Client: The surface this binder covers is a mostly helical patch on a TusA family sulfurtransferase protein from Thermoprotei. The target sequence is MCSEEVDLRYTPISCTSHPVVRLRNVIGSLVERGVREVRVFFKAEDIPEDIMKLFLSKHGYLVKESRRLDDGSLMFIARREM

The starting antibody Fv is VH: EVQLQESGAELMKPGASVKISCKATGYTYNDYIMEWIKQRPGHSLEWIGEIYSTGSYIYYNEKVKGKVTFTADASSNTAYMQLSSLTSEDSAVYYCARVGRGKYYWGQGTTLTVSS VL: DIELTQSPATLSVTPGDSVSLSCRASQSVGSNLHWYQQKSHESPRLLIKYISVRDSGIPSRFSGSGSGTDFTLSINSVETEDFGVYFCQQDSGGTPTFGGGTKLDIK

Computed backbone of the complex, before any changes:
Amino acid sequence: MCSEEVDLRYTPISCTSHPVVRLRNVIGSLVERGVREVRVFFKAEDIPEDIMKLFLSKHGYLVKESRRLDDGSLMFIARREM
Amino acid sequence: EVQLQESGAELMKPGASVKISCKATGYTYNDYIMEWIKQRPGHSLEWIGEIYSTGSYIYYNEKVKGKVTFTADASSNTAYMQLSSLTSEDSAVYYCARVGRGKYYWGQGTTLTVSS
Amino acid sequence: DIELTQSPATLSVTPGDSVSLSCRASQSVGSNLHWYQQKSHESPRLLIKYISVRDSGIPSRFSGSGSGTDFTLSINSVETEDFGVYFCQQDSGGTPTFGGGTKLDIK
């Protein structure tokens, strides 16, 4: 079962390109395509961890693992509930 | 599984305030978002806002800013929406909706009538 | 706010007919377009999420399609229990909004 990656760390901040806006657009496509696992890379200053967790849960992706990366950013591994 | 029970119908005068409750029962969990939705007679649905279960985030529709206040009581699994300075435009059915883990649950709706 | 325009306002059909309900958005909503059914004196019920994904327990006669700004809910062989109002809803960014609804009536 393949996982997909979503990297929000390089999204420029603007009214149409904020990381949360890009995440909303991507996550809908992932659900529509039936993707079961996603790896989300993000900066906590852009999207707080608790907000990310609840947003992913809203779309059916439950965070199973969290990692802090060398550059201080975060990666969540989230899976759809069966 | 989760059931949402809203408070009963309200008949109010212009200028008053009202607090509508939404109690969750059944299998409950703490990773959810509570949303509130308004429906005037003969109109579509209007999203009022949301409160995250962590308490860290509350967002109101700009159109209702200053009219609506969300609160919650975790010990009773009850969310509240207060409407202030009521007018006839506030007459509607108000729904609470709980979303989490990809599932949506709706309350039965609370009818609010504001008449002089 | 993103405006959703539904058409027709009312659609009269005989059970067994197949129908399509239209929803157009004032700007792109990506995959964040959902469909609800509301029967008289009931709360809304989610039918289709993310354009085309049926919610749990929704009969296969309901399907969704579309992209960008133009979306369709299709009901293959309408049953008597399907009569009611259908709303589209977007949550692609900013404030979620609903369409004005299409009433599905018996002919």
């Amino acid at each position: 079962m393949c996982s997909e990656e979503v990297d929000l760390r390089y999204t420029p901040i603007s009214c149409t390109s904020h990381p949360v806006v890009r995440l909303r657009n991507v996550i809908g496509s992932l659900v529509e395509r039936g993707v079961r696992e996603v790896r989300v890379f993000f900066k906590a200053e852009d999207i707080p961890e608790d907000i990310m967790k609840l947003f992913l849960s809203k779309h059916g992706y439950l965070v199973k693992e969290s990692r802090r990366l060398d550059d201080g950013s975060l990666m969540f591994i989230a899976r759809r509930e069966m | 599984e989760v059931q949402l029970q809203e408070s009963g119908a309200e008949l109010m005068k212009p200028g008053a305030s009202v607090k509508i409750s939404c109690k969750a029962t059944g299998y409950t969990y703490n990773d959810y978002i509570m949303e509130w939705i308004k429906q005037r007679p003969g109109h579509s649905l209007e999203w009022i806002g949301e409160i995250y279960s962590t308490g860290s985030y509350i967002y109101y529709n700009e159109k209702v800013k200053g009219k609506v206040t969300f609160t919650a009581d975790a010990s009773s699994n009850t969310a509240y929406m207060q409407l202030s300075s009521l007018t006839s435009e506030d007459s509607a059915v108000y729904y609470c909706a709980r979303v989490g883990r990809g599932k949506y649950y709706w309350g039965q709706g609370t009818t609010l009538t504001v008449s002089s | 706010d993103i405006e959703l325009t539904q058409s027709p306002a009312t659609l009269s059909v005989t059970p067994g007919d197949s129908v399509s309900l239209s929803c157009r958005a004032s700007q792109s909503v990506g995959s964040n377009l959902h469909w609800y059914q509301q029967k008289s004196h009931e709360s809304p019920r989610l039918l289709i999420k993310y354009i085309s994904v049926r919610d749990s327990g929704i009969p296969s006669r309901f399907s969704g399609s579309g992209s960008g700004t133009d979306f369709t809910l299709s009901i293959n062989s309408v049953e008597t229990e399907d009569f009611g109002v259908y709303f589209c809803q977007q949550d692609s960014g900013g404030t979620p909004t609903f369409g004005g609804g299409t009433k599905l009536d018996i002919k």

What does that surface offer?

Consultant: One helical stretch runs through R24, G28, V31 and E32, and another through D50, I51, L54, S57, K58 and H59, so charged and nonpolar groups lie side by side. The heavy chain mainly meets the second stretch and the light chain the first. Numbering is sequential along each chain, with no antibody scheme. The structures and binding outcomes are all predictions, with no affinity measurements behind them.

Client: Each design is compared with the parent, the best one so far. What happens with heavy Y52L and Y57L together?

Consultant: In CDR-H2, Y52 rests on the target's I51 and L54, and Y57 on I51. The double mutation is predicted to impair binding severely, and the complex cannot be placed reliably. Leucine is hydrophobic but may lack the reach and flat face needed to cover this patch. Neither mutation can be blamed individually.

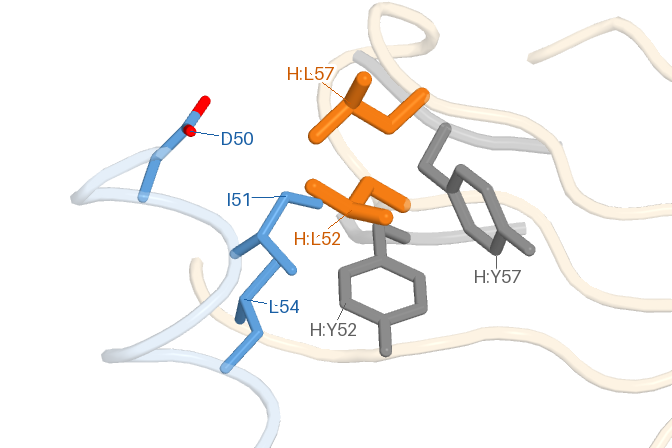
Heavy Y52L and Y57L near D50, I51 and L54, with old side chains in gray, new ones in orange and target residues in blue. In every panel, a dashed line is a polar contact in that particular model; the discussion ignores those that don't recur across predictions.

Client: What about heavy R101V in CDR-H3?

Consultant: R101 makes two backbone hydrogen bonds with the target's S57 and lies against L62. With valine, predicted affinity falls sharply and no dependable pose emerges. A short side chain that branches next to the backbone may disturb the loop shape those bonds need.

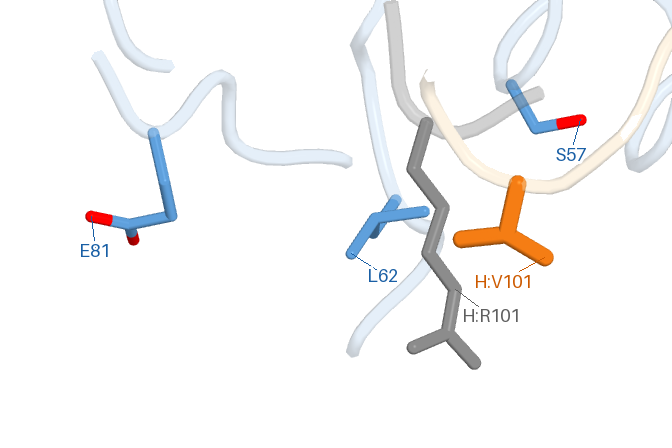
Heavy R101V beside the target's S57, L62 and E81.

Client: And light S52G?

Consultant: This CDR-L2 serine only grazes the target's E32. The design ranks level with the parent, which stays. Glycine makes no lasting contact, suggesting that the serine contributes little.

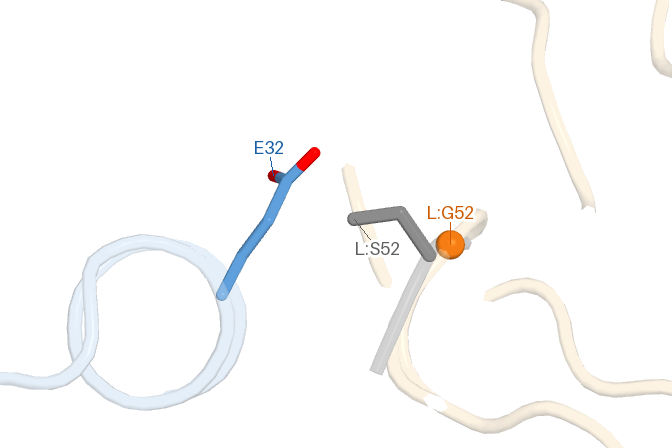
Light S52G next to the target's E32.

Client: How does light Y50E fare, in the same loop?

Consultant: Y50 lies across the target's G28, V31, E32 and H59 and hydrogen bonds to H59, linking both helical stretches. The mutant underperforms badly in silico, and its placement is uncertain. A ring suits the flat spot left by G28, whereas glutamate probably covers it poorly and brings negative charge close to E32.

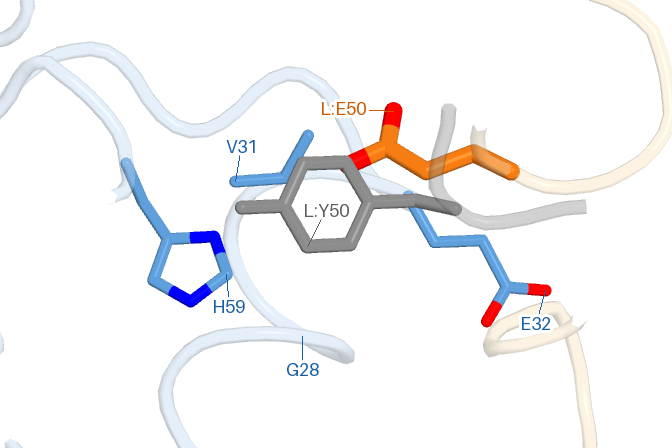
Light Y50E with the target's G28, V31, E32 and H59.

Client: What does heavy S56T do?

Consultant: S56, in CDR-H2, hydrogen bonds to the target's D50. Predicted affinity is essentially unchanged, so the parent is kept. Threonine preserves the bond, and its extra methyl brings no evident benefit. Elsewhere, light Y50 and I51 lose their packing against E32, with no apparent cost.

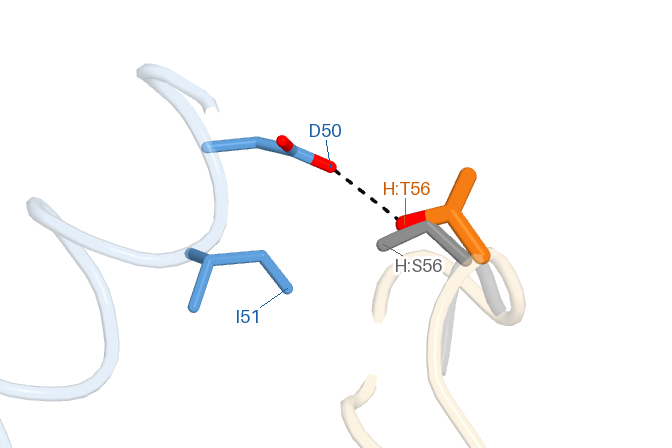
Heavy S56T near the target's D50 and I51.

Client: Back at heavy 101, what about R101I?

Consultant: This again replaces the arginine that bonds to S57 and touches L62. It is expected to reduce affinity, though less drastically than valine, and the model finds no convincing arrangement. Isoleucine also branches near the backbone, so the same strain may apply. Hydrophobicity alone does not seem to be enough beside L62.

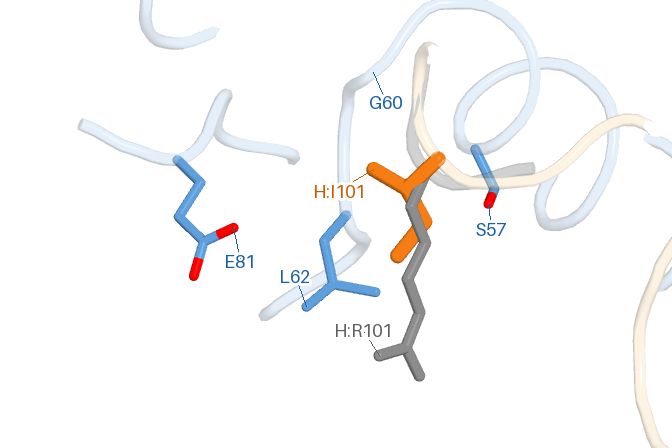
Heavy R101I among the target's S57, G60, L62 and E81.

Client: How do light V53I and P96Y work out together?

Consultant: V53, in CDR-L2, just brushes the target's V31 and E32, while P96, in CDR-L3, has no consistent contact. The pair outperforms the parent in silico and takes its place. I53 now packs against V31, and Y96 lies on R24 and hydrogen bonds to K58. Light S92 also gains a hydrogen bond to N25, and light G93 a backbone one to R24. Both larger side chains plausibly fill unused space, but their contributions cannot be separated.

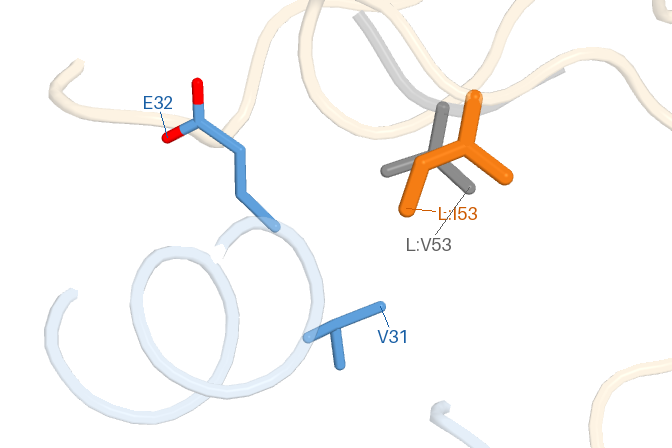
Light V53I beside the target's V31 and E32.

Client: On that new parent, what follows from light N32E with Y50R?

Consultant: Light N32, in CDR-L1, hydrogen bonds to the backbone of the target's R24, and Y50 is the ring spanning G28 to H59. This design ranks far lower, with no trustworthy binding geometry. Glutamate cannot donate a hydrogen bond as asparagine can, and arginine may fit the tyrosine's site poorly despite the target's E32 nearby. Either or both could be responsible.

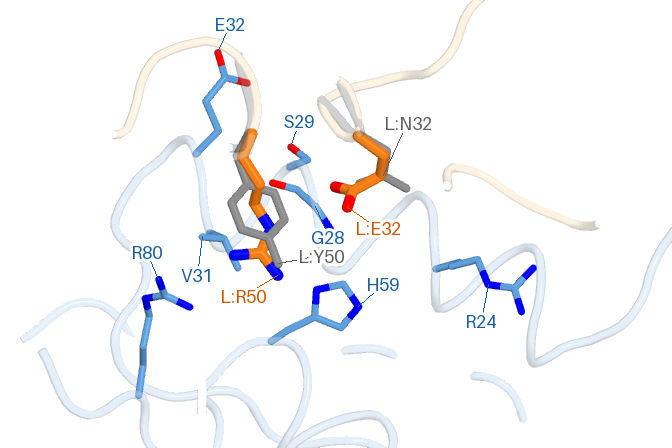
Light Y50R and N32E, overlaid on the parent's pose, with the target's R24, G28, V31, E32 and H59.

Client: What about light S52K?

Consultant: The serine still has only a glancing contact with the target's E32. Lysine is predicted to improve binding, and this design becomes the parent. K52 packs against E32, so its length and positive charge probably suit that acidic edge, although no salt bridge appears. A position that tolerates glycine can still have something to gain.

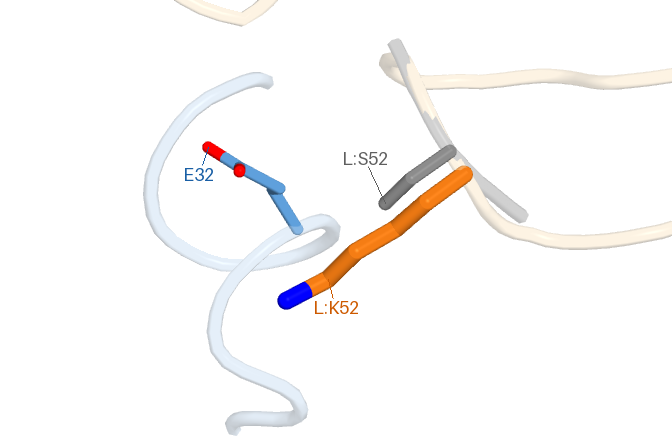
Light S52K alongside the target's E32.

Client: And heavy S56Q combined with R101K?

Consultant: In this parent, S56 only skims the target's D50 and I51, while R101 keeps its hold on S57 and L62. Predicted affinity falls. Yet K101 retains both hydrogen bonds and the L62 packing, and Q56 still grazes D50. The contacts do not explain the drop, and it cannot be assigned to either mutation.

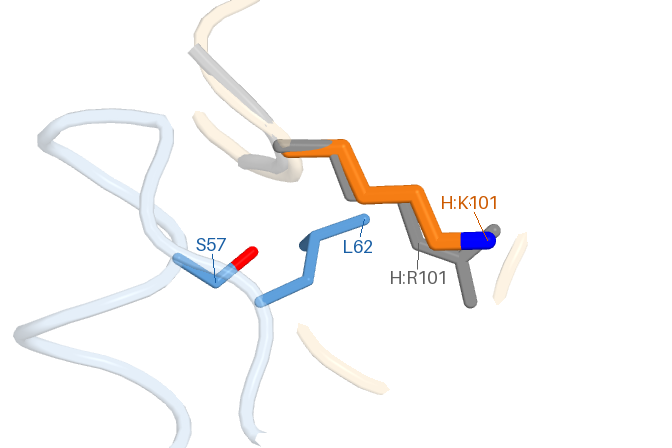
Heavy R101K near the target's S57 and L62.

Client: What comes of light G30Y in CDR-L1?

Consultant: G30 has no persistent contact with the target. The mutation is expected to enhance affinity, so it is carried forward into the new parent. Y30 lies against the target's N25, probably adding buried surface where glycine offers no side chain.

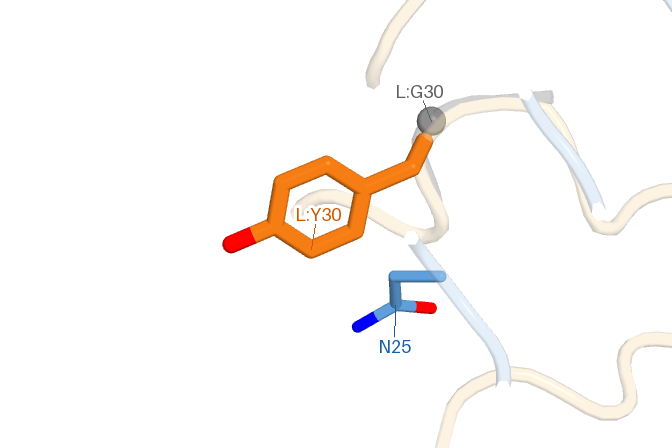
Light G30Y beside the target's N25.

Client: How about light D91E in CDR-L3?

Consultant: D91 sits at the fringe of the target's R24, K58 and H59. The ranking hardly moves, and the parent stands. The longer E91 does form a salt bridge with K58. Its benefit may be offset by the cost of stripping water from another charge, or K58 may already be well served by its other partners.

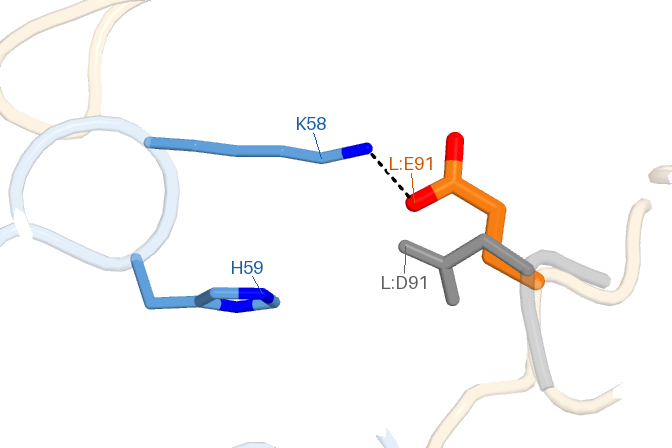
Light D91E near the target's K58 and H59.

Client: What happens with heavy R101G?

Consultant: This removes the side chain touching L62 from the residue bonded to S57. The design underperforms in silico. Both backbone hydrogen bonds survive, but the L62 packing disappears, and a new salt bridge from heavy E50 to K58 does not compensate. Glycine and lysine keep the bonds while valine and isoleucine leave the pose unresolved, which fits the idea that branching is disruptive. Arginine's side chain seems to add something beyond that.

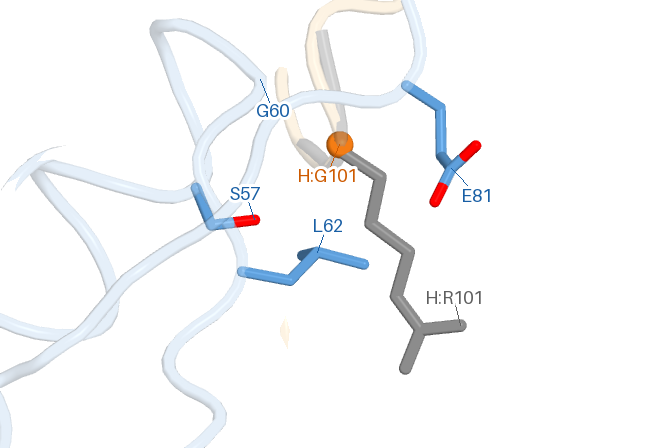
Heavy R101G with the target's S57, G60, L62 and E81.

Client: And light Y30K?

Consultant: The parent's Y30 rests on the target's N25. Lysine there ranks lower, although it also touches N25. Heavy E50 gains a salt bridge to K58 and light S92 a backbone hydrogen bond to N25, while light I51 loses contact with E32. A broad ring may cover N25 better than a flexible charged chain, but the contacts do not settle it.

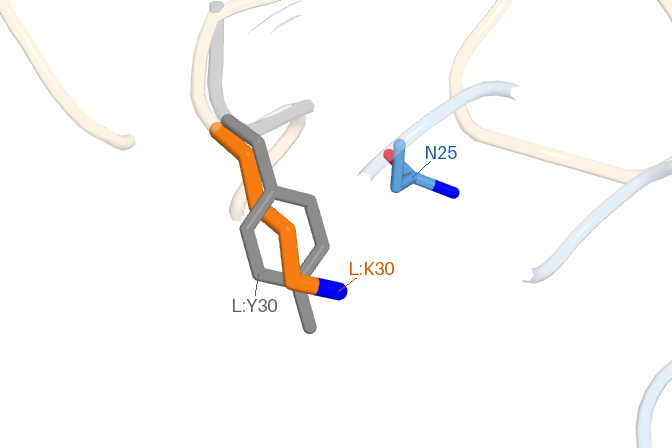
Light Y30K next to the target's N25.

Client: What about light N32H paired with Y50E?

Consultant: N32 supplies the hydrogen bond to the target's R24 backbone, and Y50 covers G28, V31, E32 and H59. The pair is predicted to impair binding heavily, with no well-defined complex. Y50E alone has a similarly large effect on the starting design, so it could account for this. Histidine evidently does not rescue it, and its own effect remains unknown.

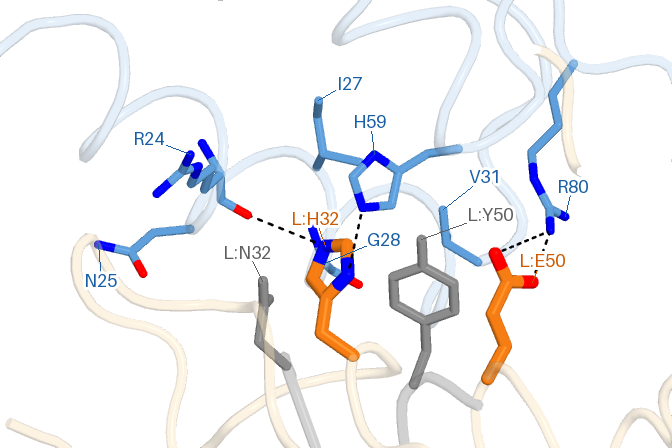
Light N32H and Y50E with the target's R24, G28, V31 and H59.

Client: How does heavy T54K do?

Consultant: T54, in CDR-H2, packs against the target's D50. With lysine, predicted affinity falls. K54 still touches D50 but forms no salt bridge, so the opposite charges apparently fail to pair usefully. The compact threonine may simply fit better.

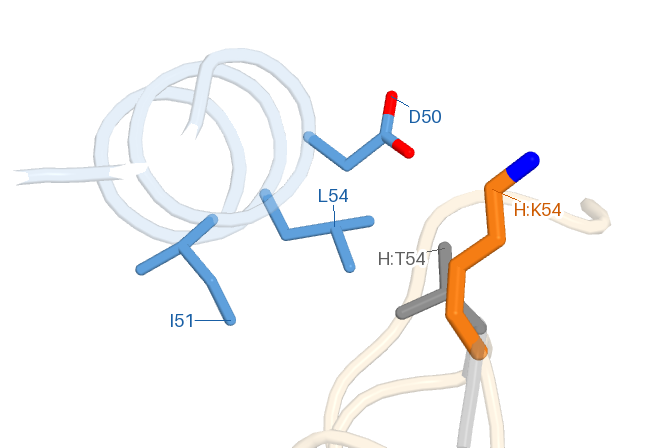
Heavy T54K near the target's D50, I51 and L54.

Client: Which design is best overall?

Consultant: The one carrying light G30Y, S52K, V53I and P96Y, with the heavy chain unchanged. It ranks far higher than the start, and its predicted interface is moderately confident. Its sequence is VH: EVQLQESGAELMKPGASVKISCKATGYTYNDYIMEWIKQRPGHSLEWIGEIYSTGSYIYYNEKVKGKVTFTADASSNTAYMQLSSLTSEDSAVYYCARVGRGKYYWGQGTTLTVSS VL: DIELTQSPATLSVTPGDSVSLSCRASQSVYSNLHWYQQKSHESPRLLIKYIKIRDSGIPSRFSGSGSGTDFTLSINSVETEDFGVYFCQQDSGGTYTFGGGTKLDIK

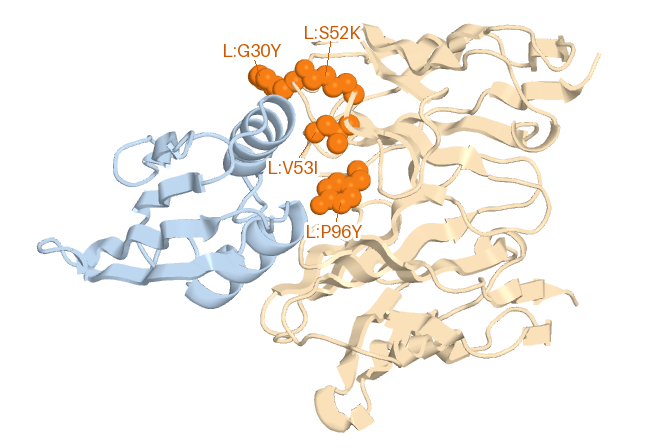
The whole final complex, with the target in pale blue, the binder in pale orange and side chains that differ from the start as orange spheres.

Client: So what does this target want from a binder?

Consultant: The predictions favor keeping the core contacts: tyrosine at light 50 over G28, V31 and H59, the heavy Y52 and Y57 pair over I51 and L54, and arginine at heavy 101, bonded to S57 and lying on L62. Heavy E35 pairs with K58 and light N32 bonds to the R24 backbone, though neither is mutated on its own here.

Around that core, they favor larger light-chain side chains that reach uncovered surface: a tyrosine ring at 30 against N25, lysine at 52 beside E32, and, as a pair, isoleucine at 53 on V31 with tyrosine at 96 by R24 and K58.

They argue against charged replacements for light Y50, swapping both heavy tyrosines for leucine, branched residues or glycine at heavy 101, and lysine at light 30 or heavy 54. An opposite charge nearby, or even a new salt bridge, is not enough by itself to raise predicted affinity.